The starting design is a nanobody modelled against a bacterial DinB-like domain-containing protein. Residues are numbered sequentially along each chain, not by an antibody scheme.

Target: MDTFQDLLADGFSRVEEGVGAVLDGMSPEQLRWRPDDEANPVGWLLWHLLRQQDAQLAQLSGEDQAWDQGWSERLDLPYPPDAMGYGQDPEEVGRFELSDPDLLVGYAGAVHELTRRLVAGLDAQEMERVLDDSFDPPVTVGVRVFSVLEDAIKHLGQAEYVKGLAQRA

Starting nanobody: EVQLVESGGGVVQPGGSLRLSCAASGSITSKNVMAWYRQAPGKQRELVALIAPYGSPFSADSVKGRFTISRVNAKDTVYLQMNSLRPEDTALYYCYMEQQSILRDLHYWGQGTLVTVSS

Modelled complex:
């Protein structure tokens, strides 16, 4: 069980480090650059990654989201305050704009601190606690935390890919 | 191809309850995002509630504490339990599914079911 906690902690550390690495050297224009008018740009992908991690892990821990503790106002995106990126059509995604990429670095740090606290509390018994038995197999705390990590890593990889396309364009 | 069909809409008095259902006619998986949106006359369509991959539920601030989204994967069905209904909740309610792809997401919408809250 210590090993699984350590692997989760390591995985989420790599997400935070990866967000910083993607953002390094990127301008606001590059954050909103898209391969076409239906694609998700780097800035949106990183914001969405962090929003889903923030909201889902805060729900498990019972803490308030980092987003709701000042980060929504600081980023000041052209979206409703409770937006997470889900359901946004290509035109809405295309409105993404962030004038200071370092705000995403700061938000990633805040989300990582919330994540570190949650993972520190995941002993074997807590990981096995069933959250939703309407799934087959049932979804446990461990499964949901791993799903959050999986989703974060996938979006990070998409952001890395889009950054590479933008650099060759 | 997934088709989504909503049911359960109707007319209800303020303070009443309704349960909306959404039946999917294709494959849905635990990785799909499922949601309910609504559109009131003269307004933009807005998110009401969603289930993230593997089941984390969220509700919009305007309905938090009153509306609950759920799903039963064995039935390929998503529900919206609406309690303490208000006239402001009058709208056409849409079921929604999202499937992530590499560069963009794929969006699937139902035709909608009408909810009217009036005395």
């Amino acid at each position: 069980m210590d090993t699984f906690q350590d692997l989760l902690a390591d995985g989420f550390s790599r997400v935070e480090e990866g967000v910083g690495a993607v953002l390094d050297g990127m301008s606001p224009e590059q954050l909103r650059w898209r391969p076409d008018d239906e694609a998700n740009p780097v800035g949106w992908l990183l914001w969405h990654l962090l929003r889903q991690q923030d909201a889902q892990l805060a729900q498990l821990s019972g803490e308030d989201q980092a987003w709701d503790q000042g980060w929504s106002e600081r980023l000041d995106l052209p979206y409703p305050p409770d937006a997470m990126g889900y359901g946004q059509d290509p035109e809405e995604v295309g409105r993404f704009e962030l004038s200071d990429p370092d705000l995403l670095v700061g938000y990633a740090g805040a989300v990582h601190e919330l994540t570190r606290r949650l993972v520190a509390g995941l002993d074997a018994q807590e990981m096995e606690r069933v959250l939703d038995d309407s799934f087959d197999p049932p979804v446990t705390v461990g499964v949901r935390v791993f799903s959050v990590l999986e989703d974060a890593i996938k979006h990070l990889g998409q952001a890395e890919y889009v950054k590479g396309l933008a650099q060759r364009a | 191809e997934v088709q989504l069909v909503e049911s359960g809409g109707g007319v209800v008095q303020p303070g009443g309850s309704l349960r909306l259902s959404c039946a999917a006619s294709g494959s849905i998986t635990s990785k799909n995002v499922m949601a309910w949106y609504r559109q009131a006359p003269g307004k933009q369509r807005e998110l009401v509630a969603l289930i993230a991959p593997y089941g984390s539920p969220f509700s919009a601030d305007s309905v938090k504490g009153r509306f609950t989204i759920s799903r039963v994967n064995a039935k390929d069905t998503v529900y919206l339990q609406m309690n303490s209904l208000r006239p402001e909740d009058t709208a056409l309610y849409y079921c929604y599914m999202e499937q992530q792809s590499i560069l963009r997401d794929l969006h699937y919408w139902g035709q909608g079911t009408l909810v009217t809250v009036s005395s």

The binder's CDR2 lies against target helices bearing Gln56, Gln59 and Arg144, while CDR1 touches target Phe135 and Glu150. CDR3 reaches the target's Glu38 loop and the helix bearing Tyr161, and binder residues from several segments surround target Tyr86. All structures and outcomes here are model predictions, so experiments might show something different.

Q: Binder Ile102, in CDR3, only grazes target Gln158. What does I102L do?

A: The rank is essentially unchanged. Leucine reaches target Tyr161, but binder Tyr37 loses its hydrogen bond to the backbone of target Tyr86, perhaps cancelling the gain.

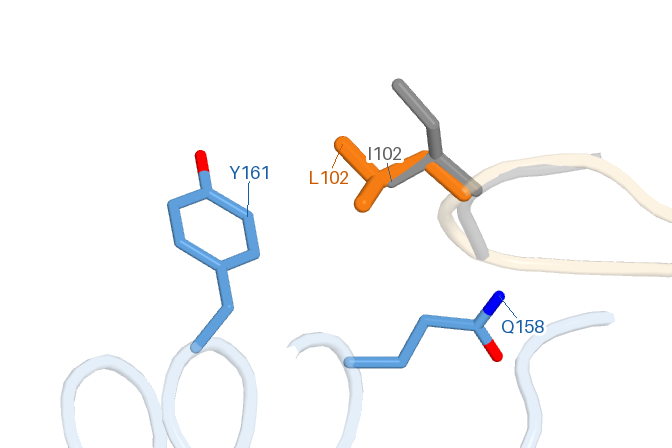
I102L near target Gln158 and Tyr161, with the old side chain gray, the new one orange and target residues blue. Dashes in these pictures mark polar contacts in a single prediction; the description keeps to bonds found in a majority of the models.

Q: Binder Arg104, in CDR3, forms a salt bridge with target Glu38. How does R104Y fare?

A: It ranks about the same. Tyrosine rests against Glu38 without pairing charges, which suggests the salt bridge is dispensable.

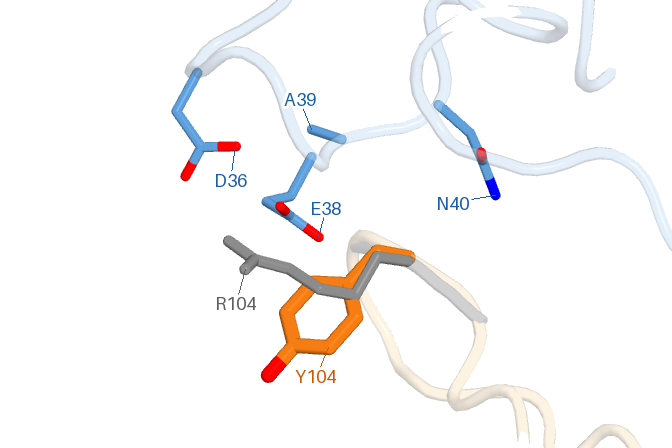
R104Y beside target Asp36, Glu38, Ala39 and Asn40.

Q: The backbone of binder Pro57, in CDR2, hydrogen-bonds to target Gln59. What follows from P57H?

A: Predicted binding holds level. Histidine keeps the bond, as might be expected of a main-chain contact.

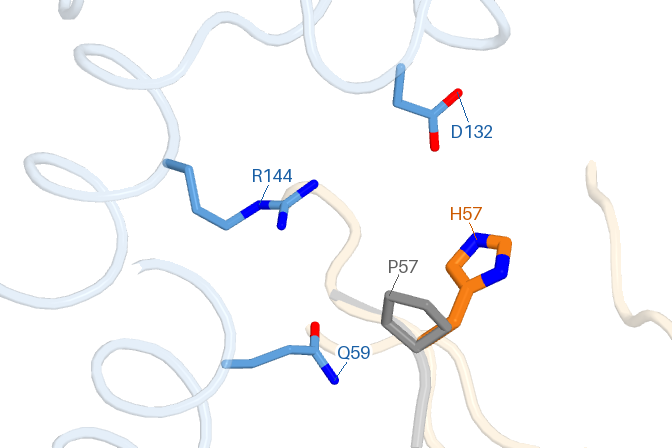
P57H with target Gln59, Asp132 and Arg144.

Q: Binder Ser56, in CDR2, hydrogen-bonds to target Gln56 and Arg144. What does this trial's mutation, S56D, do?

A: It gives a poorer predicted binder. Aspartate forms a salt bridge with Arg144 and bonds to Gln56 through its backbone, while binder Lys31 loses its salt bridge to target Glu150. A charged group may be costly to accommodate where a small neutral hydroxyl fits.

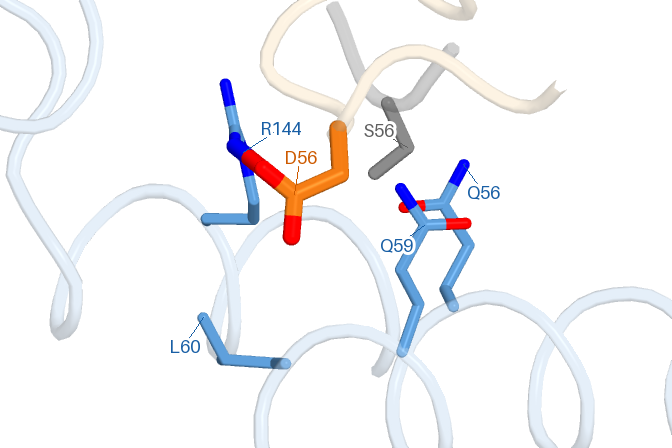
S56D among target Gln56, Gln59, Leu60 and Arg144.

Q: Binder Ser30, in CDR1, leans on target Phe135. What about S30R?

A: The design ranks neither higher nor lower. Arginine touches the same ring and finds no charged partner, so its extra length apparently adds little.

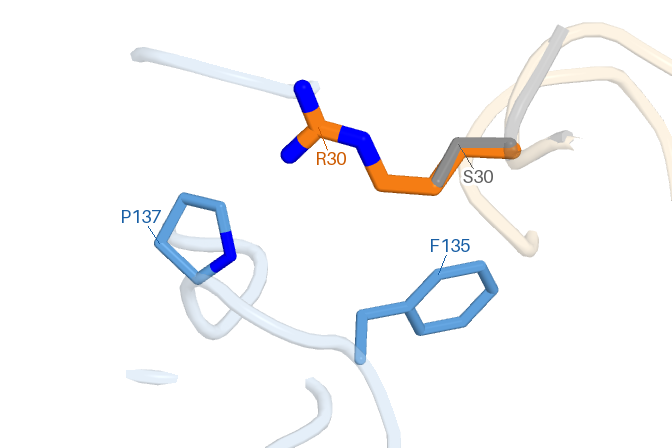
S30R near target Phe135 and Pro137.

Q: In CDR3, binder Glu98 touches target Tyr86 and hydrogen-bonds to the backbone of Gly87, while binder Ile102 brushes target Gln158. How does E98I + I102F compare?

A: It is a comparable predicted binder. Isoleucine stays against Tyr86 but cannot make the hydrogen bond, and phenylalanine meets target Gln158 and Tyr161. Added packing may offset lost polar contact, though the separate effects are unknown.

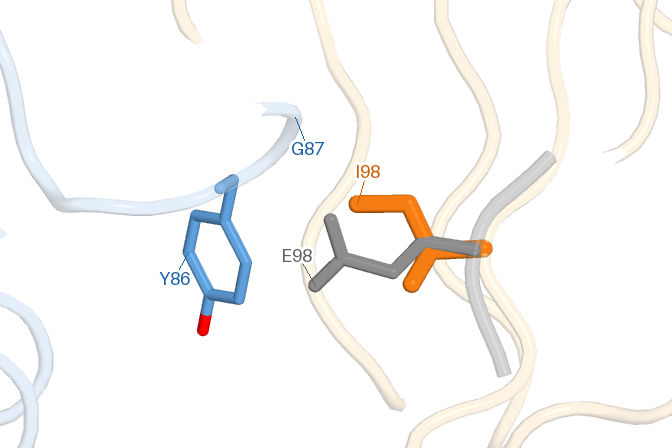
E98I beside target Tyr86 and Gly87.

Q: Binder Val33, in CDR1, sits against target Tyr86. What happens with V33Y?

A: The design ranks lower. Tyrosine keeps that contact and hydrogen-bonds to target Asp151, but the binder's Lys31 loses target Glu150, and its Ser56 switches a hydrogen bond from target Gln56 to Gln59. The bulky ring probably disturbs the surrounding fit.

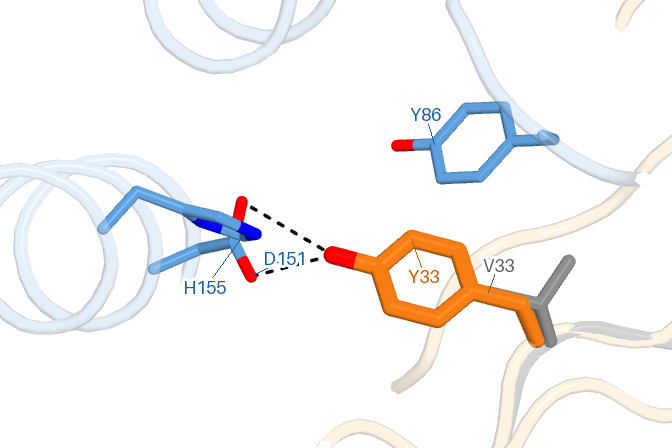
V33Y with target Tyr86, Asp151 and His155.

Q: Binder Ala52, in CDR2, contacts target Gln56. How does A52L do?

A: It is a better predicted binder and becomes the working design. Leucine touches both Gln56 and target Tyr86, likely filling space that alanine's methyl group leaves open. Elsewhere, the backbone of binder Ser101 gains a hydrogen bond to target Gln158.

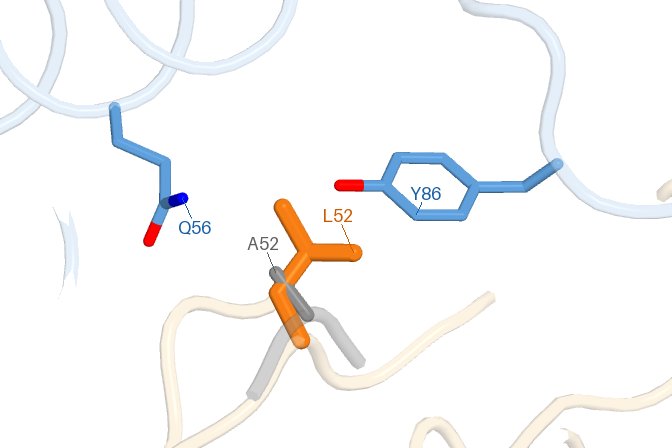
A52L with target Gln56 and Tyr86.

Q: In the working design's CDR3, Arg104 pairs with target Glu38, and binder Asp105 has no steady partner. What comes of R104Y + D105T?

A: The pair ranks higher, and both mutations join A52L in the working design. Tyrosine hydrogen-bonds to target Asp36 and lies along Asp36, Glu38 and Ala39, while threonine hydrogen-bonds to target Asn40. Removing a negative charge near this acidic loop may help the tyrosine settle. However, R104Y alone was neutral before Leu52 was present, and D105T is untested alone, so the credit cannot be divided.

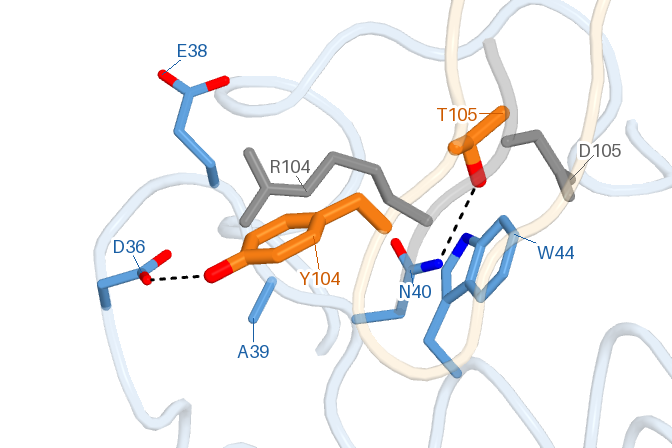
R104Y + D105T beside target Asp36, Glu38, Ala39, Asn40 and Trp44.

Q: Binder Tyr54, in CDR2, touches target Val143 and Ser147, and its backbone bonds to Arg144. Binder His107, in CDR3, hydrogen-bonds to the backbone of target Gln88. What does Y54W + H107R do?

A: It ranks alongside the working design. Both residues keep those contacts, with tryptophan adding target Phe135 and Val139, and arginine adding target Asp89 and Pro90. The contacts do not explain why this wider reach brings no gain.

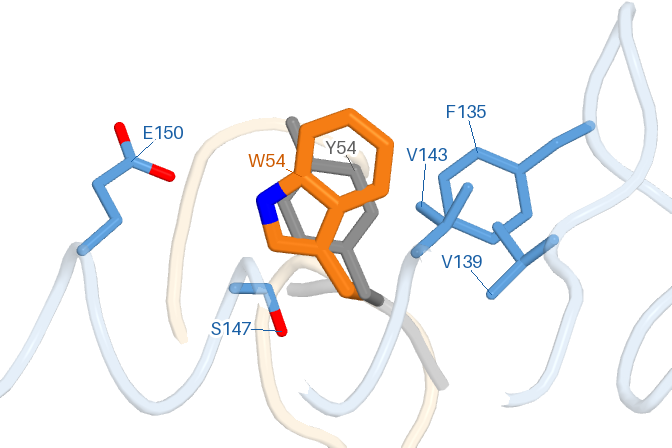
Y54W among target Phe135, Val139, Val143, Ser147 and Glu150.

Q: Binder Tyr54 lies against target Val143 and Ser147, and binder Ile102 now touches target Tyr161. How does Y54W + I102L fare?

A: The rank hardly moves. Tryptophan again reaches target Phe135 and Val139. Leucine leaves Tyr161, and its backbone bonds to target Gln158 as binder Ser101 lets go, which looks like an even exchange.

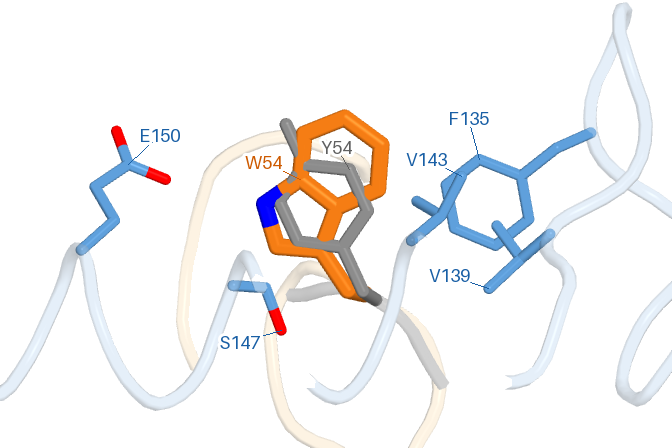
Y54W near target Phe135, Val139, Val143 and Ser147.

Q: What does Y54W do by itself, at the binder position facing target Val143, Arg144 and Ser147?

A: Predicted binding stays about the same. Tryptophan adds target Val139 and keeps the backbone bond to Arg144. Tyrosine seems to supply enough aromatic surface already.

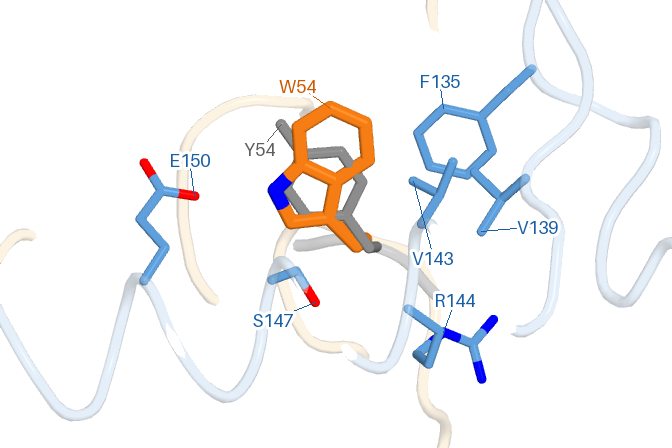
Y54W with target Val139, Val143, Arg144 and Ser147.

Q: In CDR3, binder Gln100 now only skims target Asn40, Trp44, His48, His155 and Gln158, while binder His107 bonds to the backbone of target Gln88. What about Q100S + H107R?

A: This trial ends in a near tie. Serine hydrogen-bonds to Gln158, and arginine keeps its bond while touching target Asp89 and Pro90. Such polar contacts may merely replace interactions with water.

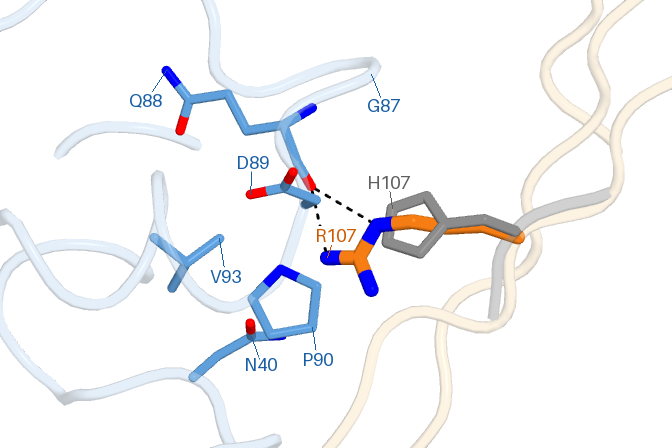
H107R beside target Gly87, Gln88, Asp89 and Pro90.

Q: In CDR3, binder Tyr96 rests on target Gly87, and the backbone of binder Ser101 bonds to target Gln158. What follows from Y96F + S101A?

A: The result is a poorer predicted binder. Phenylalanine stays on Gly87, but alanine scarcely contacts Gln158, and binder His107 loses its bond to target Gln88. Removing the hydroxyls may shift CDR3, although this trial cannot show which mutation matters.

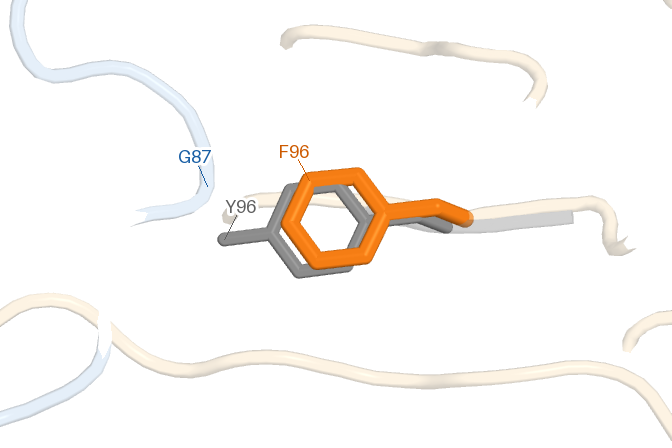
Y96F next to target Gly87.

Q: Binder Gln100 sits loosely near target His155 and Gln158. How does Q100S do alone?

A: It ranks level with the working design. Serine again hydrogen-bonds to Gln158, so this position appears to accept either polar side chain.

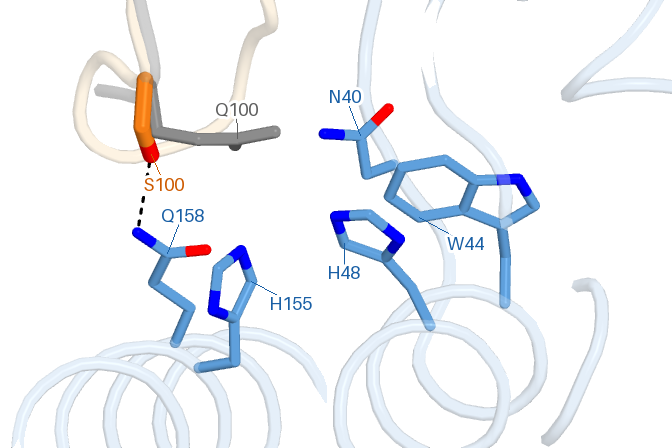
Q100S with target Asn40, Trp44, His48, His155 and Gln158.

Q: Binder Pro53, in CDR2, grazes target Phe135, and binder Tyr96 rests on target Gly87. What does P53A + Y96F do?

A: The rank is little changed. Alanine only brushes target Gln56 and Ser147, phenylalanine keeps Gly87, and binder Lys31 regains its salt bridge to target Glu150. Y96F is tolerated here, which casts suspicion on S101A for the earlier drop without proving it responsible.

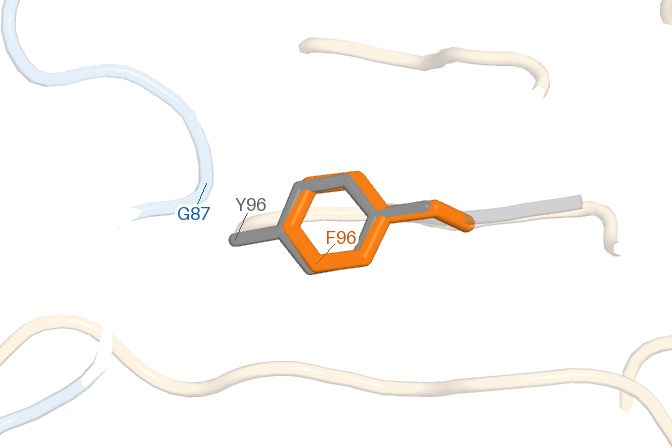
Y96F with target Gly87.

The best design carries A52L + R104Y + D105T. It ranks far higher than the start, and its interface is predicted with confidence.

Final nanobody: EVQLVESGGGVVQPGGSLRLSCAASGSITSKNVMAWYRQAPGKQRELVALILPYGSPFSADSVKGRFTISRVNAKDTVYLQMNSLRPEDTALYYCYMEQQSILYTLHYWGQGTLVTVSS

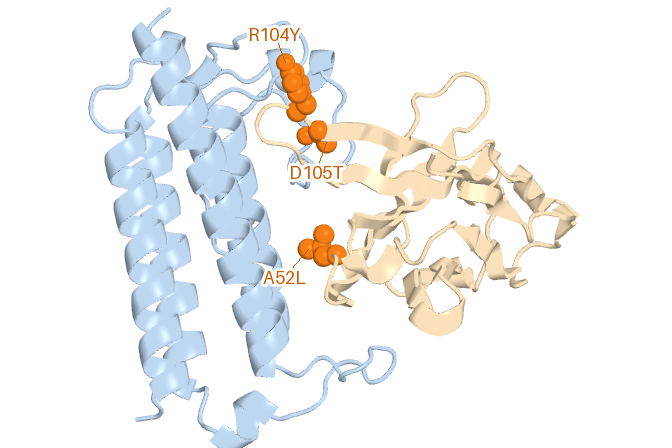
The final complex, with the target pale blue, the binder pale orange and side chains that differ from the start as orange spheres.

Around target Tyr86, the predictions favor nonpolar side chains of fitting size: binder Val33, Leu50 and Leu52, the last also reaching target Gln56. Along the target's helices, they favor small, neutral Ser56 on the binder, flanked by aromatic residues at positions 54 and 58. At the target's acidic loop from Asp36 to Asn40, they favor uncharged hydrogen-bonding partners, binder Tyr104 and Thr105 together, with neighboring Leu103 anchored through its backbone.

The predictions argue against a bulky ring at binder position 33, a negative charge at 56, and removing the hydroxyls at 96 and 101 together. Larger side chains at binder positions 30, 54 and 107 bring no clear benefit, and a new salt bridge or hydrogen bond does not by itself make a better predicted binder.